Target, a histidine phosphatase family protein from Acidilutibacter cellobiosedens: MLCIYSITIIMPLDKTKFKMITICLVRHGETAWNIQGRLQGRKDVELNNNGRNQAMACAEYLKKEPWDTIVTSPLKRAKETAFIIGKIIGINDIYILDNFIERDFGSASGLLYEEKKMKFPDDAIFDEEDWSSFEDRVAKGIKFLINKYNNKKIIVVTHAGVISSVLPMISNGEFKLKGVKLKNTCINIINYDKGKWKVTLYNYDVMK

Starting binder, a 67-residue minibinder: MLDERDLTRETLEAERRRYRAKGKSYARLYFIIDKVEAGDLAGARASYRRFRRNVGKPPPDDPAFWQ

Computed backbone of the complex, before any changes:
């Protein structure tokens, strides 16, 4: 029996096809401590009524596009924002990821900015979450999302500190944040494609 | 000290752990690893040079980053 082999150079399937993800970072809605100008950190302060209204307006904007899932910080202000968004846009799959909890300000929690500066001069803050450890856990959270939600569009409800760490981190410092105040329920859209990040929306306020 | 010509997943992971042990900012190295794994070595080297220039700078002391 004669076997005839044809040698075909088969272009490889795109096994090097890189992961792609769209991540929408949303800052939680307003709390009483936001109005007062107090550091919240790990203190589990809840949304106020304006914060709930902000979350609803944010959700109506996001509803214009399809989203696959919602991820949230474990803190109540983020979870309630995420729940309001999920209810309005029709997403029941809401997952808590501890990586996106706000920076722990330790004993400085609840202080006004100036009170913190007076009470904790330069080297005095011993129980604040270390900045490099904070960035590390946030980065690990982002890496987890890329791996788990390949080819997905996801909403991540989180905090100003987390968003302020992500944007410079993925842009390798090209994204300037000096003097920028992130709005409650502001929308930030970042896209990962083949090892490259792009910021397509930043600090967008649906209430403008 | 890691030479930008020797950027691999493994060398960048070792570099990340070294900066972590010194309490220095290292999270950007995760995303440089992504460039290496994507085959973007030129981009990874440029990013690594920027990382080296900026490592050790403290976070902004701005209330907007606290909430």
């Amino acid at each position: 029996m004669l076997c005839i082999y044809s040698i075909t150079i088969i272009m490889p399937l795109d096994k090097t096809k890189f992961k792609m993800i769209t991540i929408c970072l949303v800052r939680h809605g307003e709390t009483a401590w936001n109005i007062q100008g107090r550091l919240q950190g790990r203190k589990d302060v809840e949304l106020n009524n304006n914060g709930r209204n902000q979350a609803m307006a944010c959700a109506e904007y996001l509803k214009k596009e399809p989203w696959d899932t919602i991820v949230t910080s474990p803190l109540k202000r983020a979870k309630e924002t995420a729940f309001i968004i999920g209810k309005i846009i029709g997403i029941n799959d809401i997952y808590i990821l501890d990586n996106f909890i706000e920076r722990d300000f330790g004993s400085a929690s609840g202080l006004l900015y100036e009170e913190k500066k007076m009470k904790f001069p330069d080297d005095a803050i011993f129980d604040e979450e270390d900045w490099s450890s904070f960035e590390d856990r946030v980065a690990k959270g982002i890496k987890f999302l890329i791996n788990k939600y390949n080819n997905k569009k996801i909403i991540v409800v989180t905090h100003a500190g987390v968003i302020s760490s992500v944007l410079p981190m993925i842009s390798n410092g090209e994204f300037k944040l000096k003097g920028v105040k992130l709005k409650n329920t502001c929308i930030n859209i970042i896209n990962y494609d083949k090892g490259k990040w792009k910021v397509t929306l930043y600090n967008y306020d649906v209430m403008k | 000290m890691l030479d930008e010509r020797d950027l691999t997943r493994e060398t960048l992971e070792a570099e990340r752990r070294r900066y972590r042990a010194k309490g220095k900012s290292y999270a950007r190295l995760y995303f440089i690893i992504d460039k290496v794994e994507a085959g973007d070595l030129a981009g990874a080297r440029a990013s690594y040079r920027r990382f080296r220039r900026n490592v050790g700078k403290p976070p902004p002391d701005d209330p907007a980053f606290w909430q």

The site has two parts. The binder's second helix lies against a hydrophobic patch formed by the target's Ala139, Ile142, Met169, Ile170 and Trp197, with Glu135, Asp136 and Lys143 around the rim. The binder's C-terminal tail reaches across to the target's Leu39, Tyr113, Lys116 and Gly161. Every structure and outcome here comes from prediction, and none from laboratory measurement.

Each trial mutates the running best, which at first is the starting binder. Mutated residues always belong to the binder, and the partners named for them belong to the target.

## Trial 1: F31I + D34Y

Phe31 sits in the second helix, against the hydrophobic patch and Lys143. One turn along, Asp34 forms a salt bridge with Lys143 and rests on Tyr192. The F31I + D34Y form of the binder is predicted to grip the target far less tightly. No reliable pose emerges. Isoleucine offers less surface than a phenyl ring and tyrosine cannot keep the salt bridge, so either could be responsible.

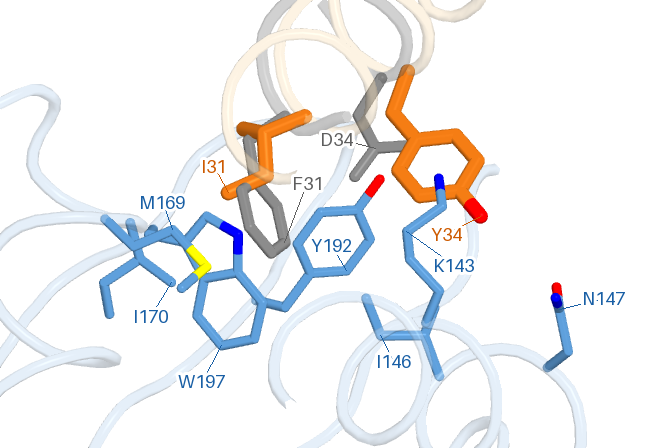
F31I + D34Y laid onto the earlier pose near the target's Lys143, Met169 and Tyr192, with old side chains gray, new ones orange and target residues blue. Throughout, dashed lines are the polar contacts of just the one model drawn; the description keeps to bonds found in a majority of the models.

## Trial 2: D34R + S47H

Asp34 pairs with Lys143, while Ser47, in the third helix, only grazes Asn172. This pair, compared with the running best, is predicted to reduce affinity sharply. The binder has no dependable placement. Putting a positive charge beside the target's lysine is the obvious suspect, though the histidine may contribute.

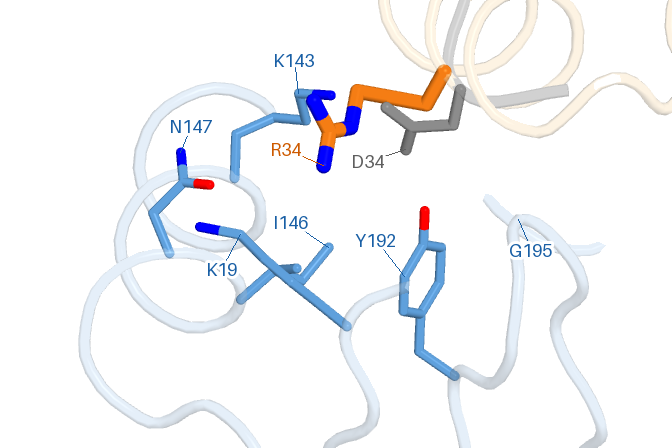
D34R laid onto the earlier pose, with the target's Lys143, Ile146 and Tyr192.

## Trial 3: K24P + F31M

Lys24, in the loop before the second helix, brushes Ser132, and Phe31 covers the hydrophobic patch. Introduced into the binder, these mutations give a predicted affinity that is severely compromised. The pose is uncertain. Flexible methionine may fill the patch less well than a flat ring, and proline may distort the loop.

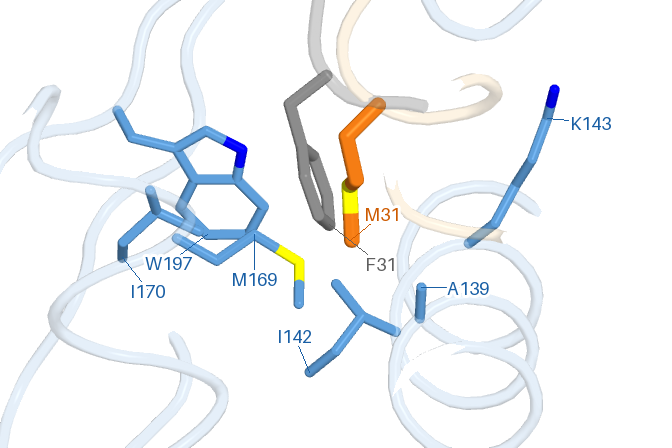
F31M among the target's Ala139, Ile142, Met169 and Trp197.

## Trial 4: Y30R + Q67V

Tyr30, in the second helix, hydrogen-bonds to Asp136 and leans on Lys140. The terminal Gln67 hydrogen-bonds to the backbone of the target's Arg38. Relative to the running best, the variant is expected to bind much worse. No convincing complex forms in the prediction. Valine has no polar side chain to offer, and arginine, though it could pair with Asp136, might be repelled by Lys140.

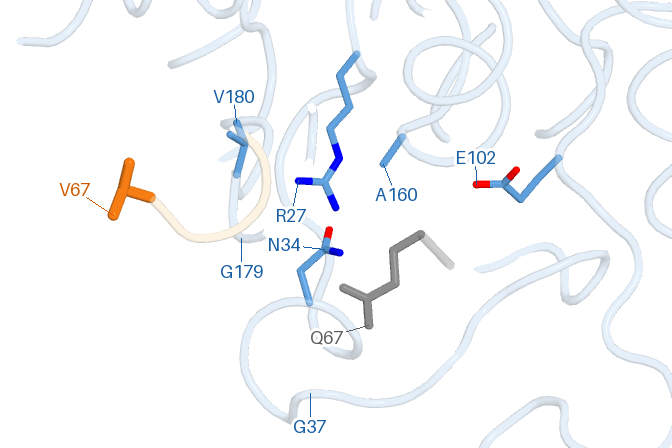
Q67V laid onto the earlier pose, with the target's Arg27, Asn34 and Gly37.

## Trial 5: G23S + A64M

Gly23 is a loop residue at the fringe of Ser132, and Ala64 in the tail rests against Lys181. The G23S + A64M form is predicted to hold the target far more weakly. Its position is unresolved, and such modest starting contacts do little to explain the loss. The loop may need glycine's backbone freedom, or the tail may lack room for methionine.

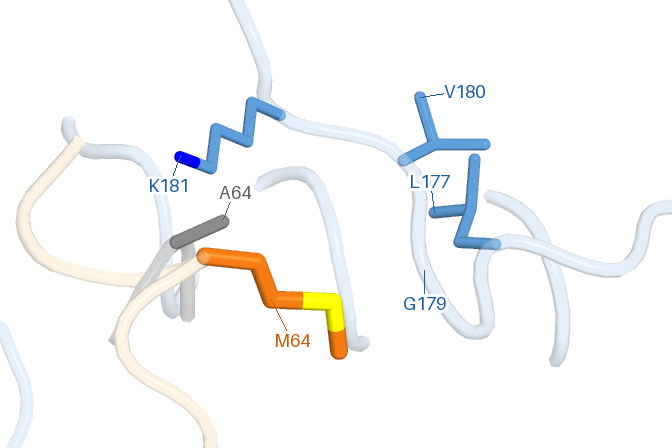
A64M beside the target's Leu177, Gly179 and Lys181.

## Trial 6: F31Y + S47N

Phe31 lies on the hydrophobic patch, and Ser47 just reaches Asn172. Compared with the running best, the pair is predicted to reduce affinity greatly, and it yields no trustworthy pose. Tyrosine keeps the ring but could force a hydroxyl into nonpolar surroundings. The isoleucine, methionine and tyrosine results together suggest a close fit for phenylalanine, although each came with a second mutation.

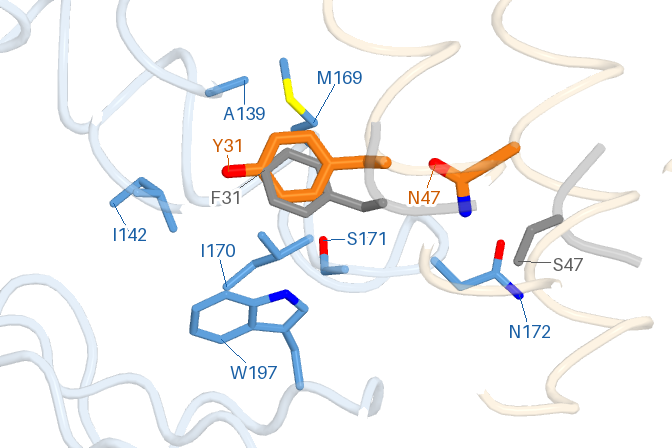
F31Y + S47N with the target's Ile142, Met169, Asn172 and Trp197.

## Trial 7: A27M + D40L

Ala27, early in the second helix, sits against Glu135 and Met169. Asp40, in the loop after that helix, lightly touches Lys196. With both mutations introduced, the modelled affinity is compromised. The binder cannot be placed with confidence. Methionine may crowd a close approach between helices, while leucine removes a negative charge near a target lysine.

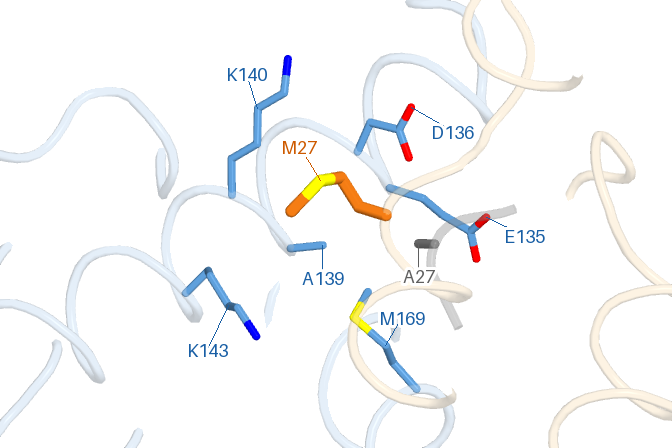
A27M near the target's Glu135, Asp136 and Met169.

## Trial 8: A38K + W66F

Ala38, at the end of the second helix, skims Lys194 and Gly195. Trp66 in the tail lies against Leu39, Phe105, Tyr113 and Lys116. Relative to the running best, this variant is predicted to bind far worse, with no settled pose. Phenylalanine probably cannot span everything the indole does, and the new lysine adds bulk and positive charge beside a lysine-rich target loop.

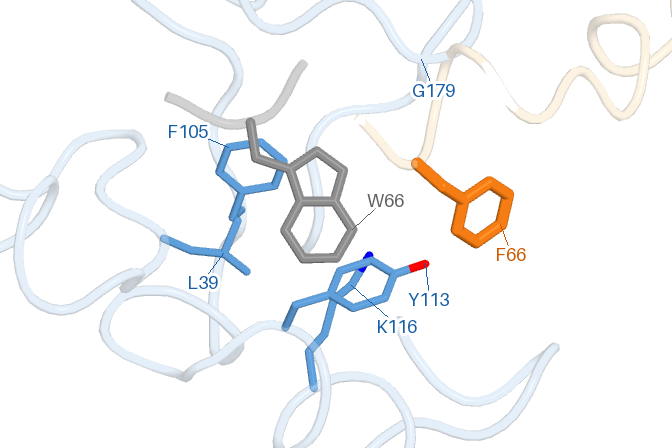
W66F laid onto the earlier pose, with the target's Leu39, Phe105, Tyr113 and Lys116.

## Trial 9: R28L + A38S

Arg28, in the second helix, lies on Met169, and Ala38 is at the edge of Lys194 and Gly195. The R28L + A38S form is expected to grip the target less tightly.

Leu28 keeps the Met169 contact and Ser38 settles on Gly195, but the binder shifts. Its Ala27 backbone, Asp34 and Lys35 gain hydrogen bonds to the target's Asp136, Tyr192 and Asn172, respectively. Meanwhile its Ser25 and Tyr26 lose their bonds to the target's Glu135 and Asp136. The new arrangement apparently does not make up for releasing that acidic rim.

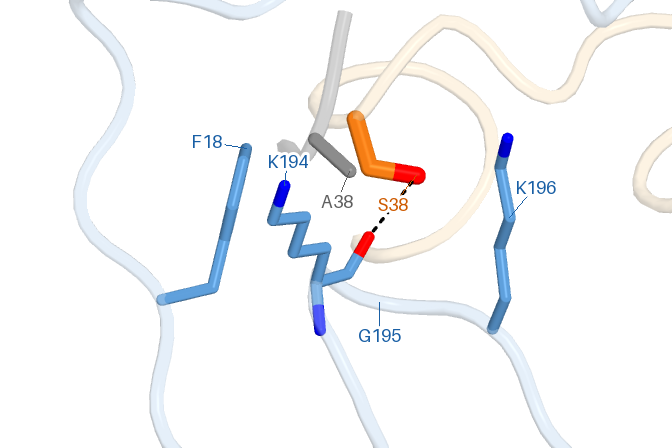
A38S beside the target's Lys194, Gly195 and Lys196.

## Trial 10: A27P + R50P

Ala27 contacts Glu135 and Met169. Arg50, in the third helix, lies along Asn172 and forms a salt bridge with Glu174. These mutations are predicted to reduce affinity steeply against the running best. No credible pose results. Proline lacks the amide hydrogen that a helix uses, so the damage may be to the binder's own fold, particularly in the middle of the third helix.

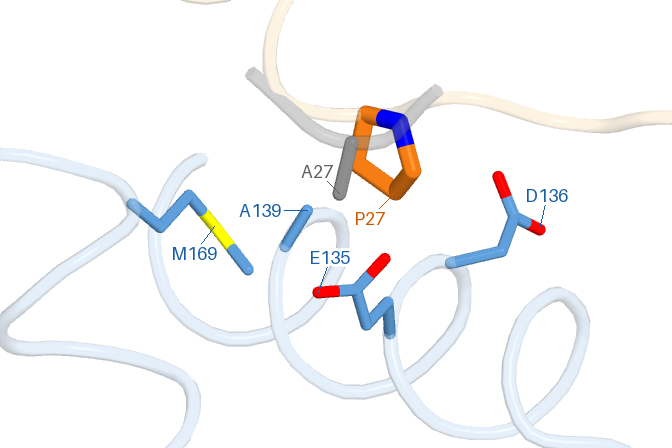
A27P with the target's Glu135, Asp136, Ala139 and Met169.

## Trial 11: R28Q + D40N

Arg28 rests on Met169, and Asp40 makes glancing contact with Lys196. Introduced into the binder, R28Q + D40N gives a predicted affinity that is improved, and the variant becomes the running best.

Gln28 still lies on Met169, Asn40 has no consistent partner, and the binder's Tyr30 comes off the target's Lys140. These contacts do not explain the gain. They do suggest that position 28 can cover the methionine without carrying a charge.

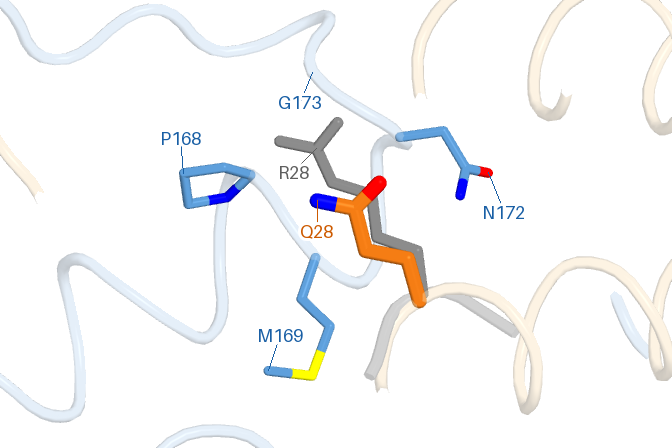
R28Q next to the target's Pro168, Met169 and Asn172.

## Trial 12: D34M + A38G

Asp34 holds its salt bridge to Lys143, and Ala38 grazes Lys194 and Gly195. Relative to the running best, the variant is predicted to bind worse.

Met34 lies against Ile142, Lys143 and Ile146, with a backbone hydrogen bond to Tyr192, while Gly38 makes only faint contact. The binder's Glu37 takes over the salt bridge to Lys143, its Tyr30 returns to Lys140, and its Asn40 bonds to the Gly195 backbone. Those additions evidently fall short, perhaps because the charge serves better at position 34 or because glycine loosens the helix.

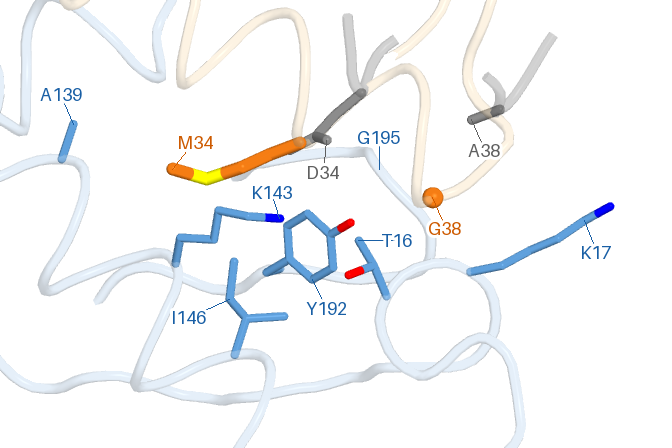
D34M + A38G with the target's Lys143, Ile146, Tyr192 and Gly195.

## Trial 13: K24Y + F65L

Lys24 is marginally in contact with Ser132, and Phe65 in the tail lies against Ser164 and Leu177. The K24Y + F65L form is predicted to grip the target more tightly, and both mutations are carried forward.

Tyr24 remains peripheral, and Leu65 only brushes Leu39, Phe105 and Gly161. The binder's Glu37 even comes near a like charge, the target's Asp14. A smaller residue may let the tail seat more comfortably, but the contacts offer no clear reason.

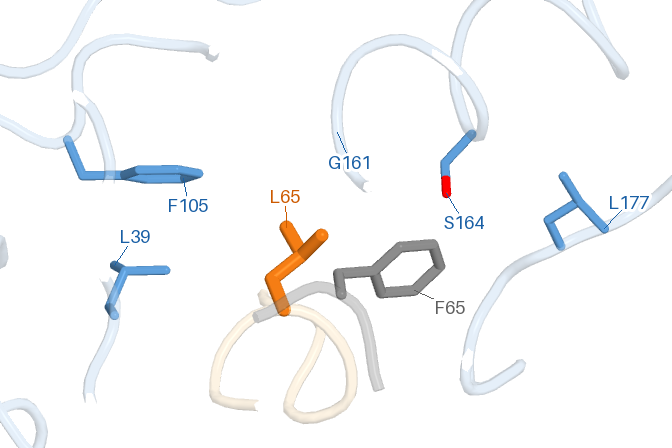
F65L among the target's Leu39, Phe105, Gly161, Ser164 and Leu177.

## Trial 14: N40D + R50A

Asn40 lies loosely by Lys196. Arg50 now rests on Asn172 and hydrogen-bonds to its backbone. This pair, compared with the running best, is predicted to enhance affinity, and it becomes the new running best.

The restored Asp40 sits against Lys196, Ala50 keeps contact with Asn172, and the binder's Lys35 gains a hydrogen bond to the target's Gly195 backbone. Aspartate plausibly suits that lysine-rich loop, and alanine, unlike proline, supports a helix. The return to aspartate also hints that R28Q drove the gain in trial 11, though neither mutation there is tested alone.

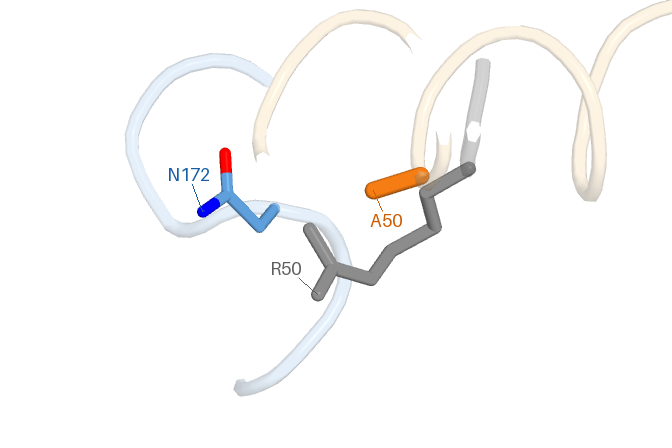
R50A beside the target's Asn172.

## Trial 15: L65Y + W66R

In the running best, Leu65 touches Ala160, and Trp66 lies among the target's Arg38, Leu39, Leu112, Tyr113 and Lys116. With L65Y + W66R introduced, the computed affinity is badly compromised.

Tyr65 moves to Trp131 and Ser164. Arg66 contacts Phe105 and Tyr113 and forms a salt bridge with Glu128, but it also approaches the positive Arg103 and Lys116. The binder's Ala64 and Gln67 lose their target contacts, as does the Lys35 hydrogen bond. As with W66F, losing the broad indole is a likely cause, here perhaps compounded by repulsion.

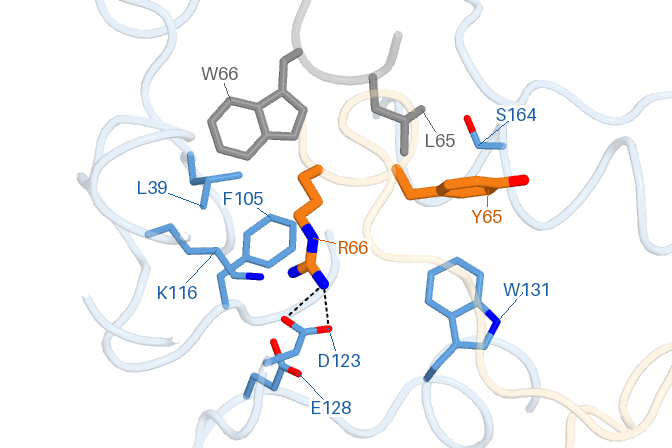
L65Y + W66R, with the old binder laid onto the new pose, near the target's Phe105, Lys116, Glu128 and Trp131.

## Trial 16: Y26H + D34S

Tyr26, just before the second helix, lies on Ser132 and Asp136 and hydrogen-bonds to the latter. Asp34 now bonds to Thr16 as well as pairing with Lys143. Relative to the running best, the variant is expected to bind worse.

His26 stays on Ser132 and Asp136, but its hydrogen bonds go to Ser132 and Glu135. Ser34 keeps only Thr16. The binder's Arg16 and Arg20 gain salt bridges to Asp136, yet its Ser25 and Lys35 lose hydrogen bonds and its Phe31 leaves Ala139. Losing the link to Lys143 may unseat the helix, though the histidine could share the blame.

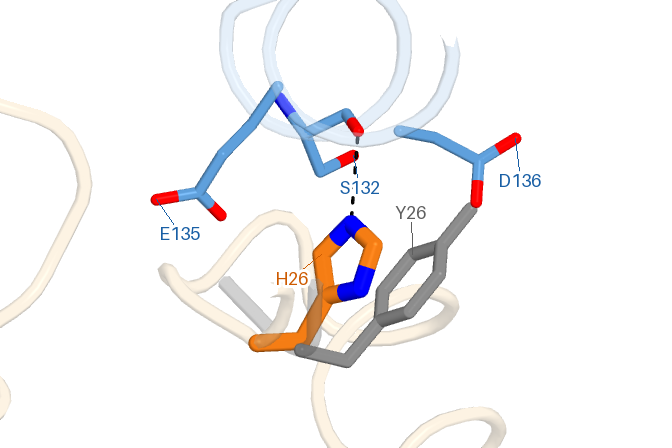
Y26H with the target's Ser132, Glu135 and Asp136.

## Trial 17: D34K + D61H

Asp34 engages Thr16 and Lys143. Asp61 in the tail forms a salt bridge with Lys116, while also lying near Asp123. The D34K + D61H form is predicted to grip the target far less tightly, and its pose is unreliable. Both salt bridges lose their acid, and Lys34 would face a like charge, which probably outweighs any relief near the target's Asp123.

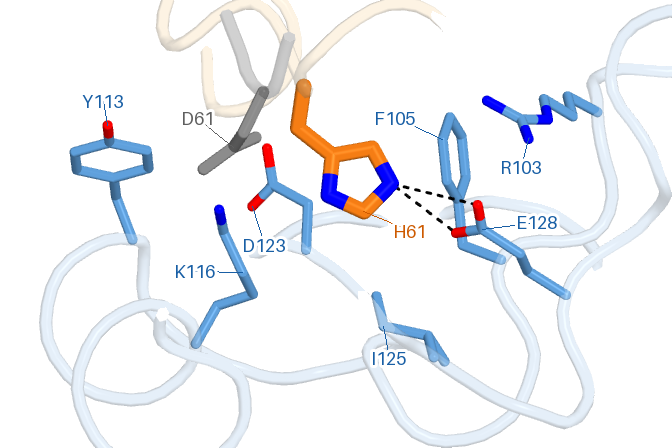
D61H near the target's Tyr113, Lys116 and Asp123.

## Trial 18: A38T + D40E

Ala38 lightly touches Lys17, Lys194 and Gly195, and Asp40 rests on Lys196. Compared with the running best, these mutations are predicted to reduce affinity.

Thr38 lies against Lys194 and Gly195 and bonds to the Lys194 backbone, and Glu40 forms a salt bridge with Lys196. In the binder's tail, Gln67 gains a backbone bond to the target's Arg27, while Leu65 leaves Ala160. The local contacts look favorable and do not explain the loss. Threonine, like serine and glycine, may simply support the helix less well than alanine.

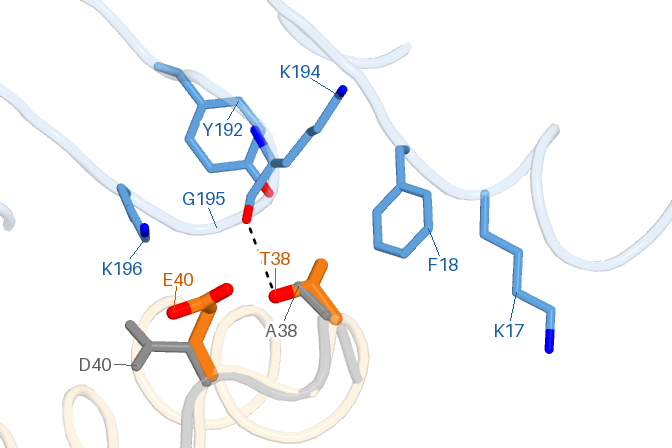
A38T + D40E with the target's Lys194, Gly195 and Lys196.

## The final design

The best design overall is the one from trial 14. It differs from the start by K24Y + R28Q + R50A + F65L, with Asp40 back in place. Its modelled interface is confident, and it is predicted to bind far better than the starting binder.

Final binder: MLDERDLTRETLEAERRRYRAKGYSYAQLYFIIDKVEAGDLAGARASYRAFRRNVGKPPPDDPALWQ

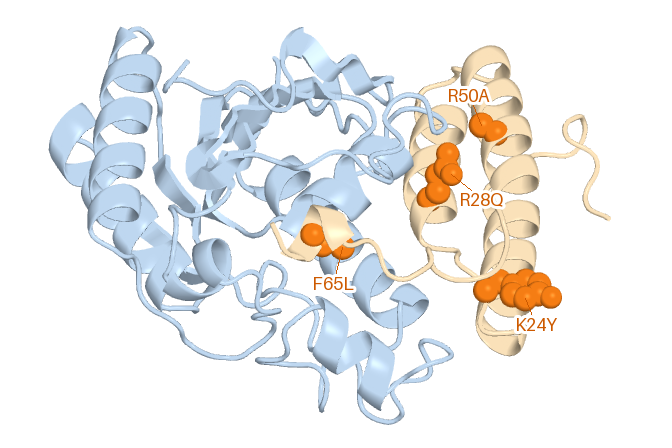
The whole final complex, with the target pale blue, the binder pale orange and the side chains that differ from the start as orange spheres.

## What this target wants

Because mutations came in pairs, preferences at single positions are inferences. The predictions favor two aromatic anchors on the binder: Phe31 on the hydrophobic patch around the target's Met169, and Trp66 against its Leu39, Tyr113 and Lys116. They also favor acids facing target lysines, above all Asp34 at Lys143, with weaker evidence for Asp61 at Lys116 and Asp40 at Lys196. The binder's Ser25, Tyr26 and Tyr30 supply hydrogen bonds to the target's Glu135 and Asp136.

Around these, the predictions favor small or neutral side chains on the binder: alanine at 27, 38 and 50, glutamine at 28 and leucine at 65, with tyrosine accommodated at 24. They disfavor replacing either anchor, even conservatively, putting positive charge at 34 or 66, and placing proline in the helices. Extra contacts at the edge of the site do not by themselves raise predicted affinity, especially when the central ones are disturbed.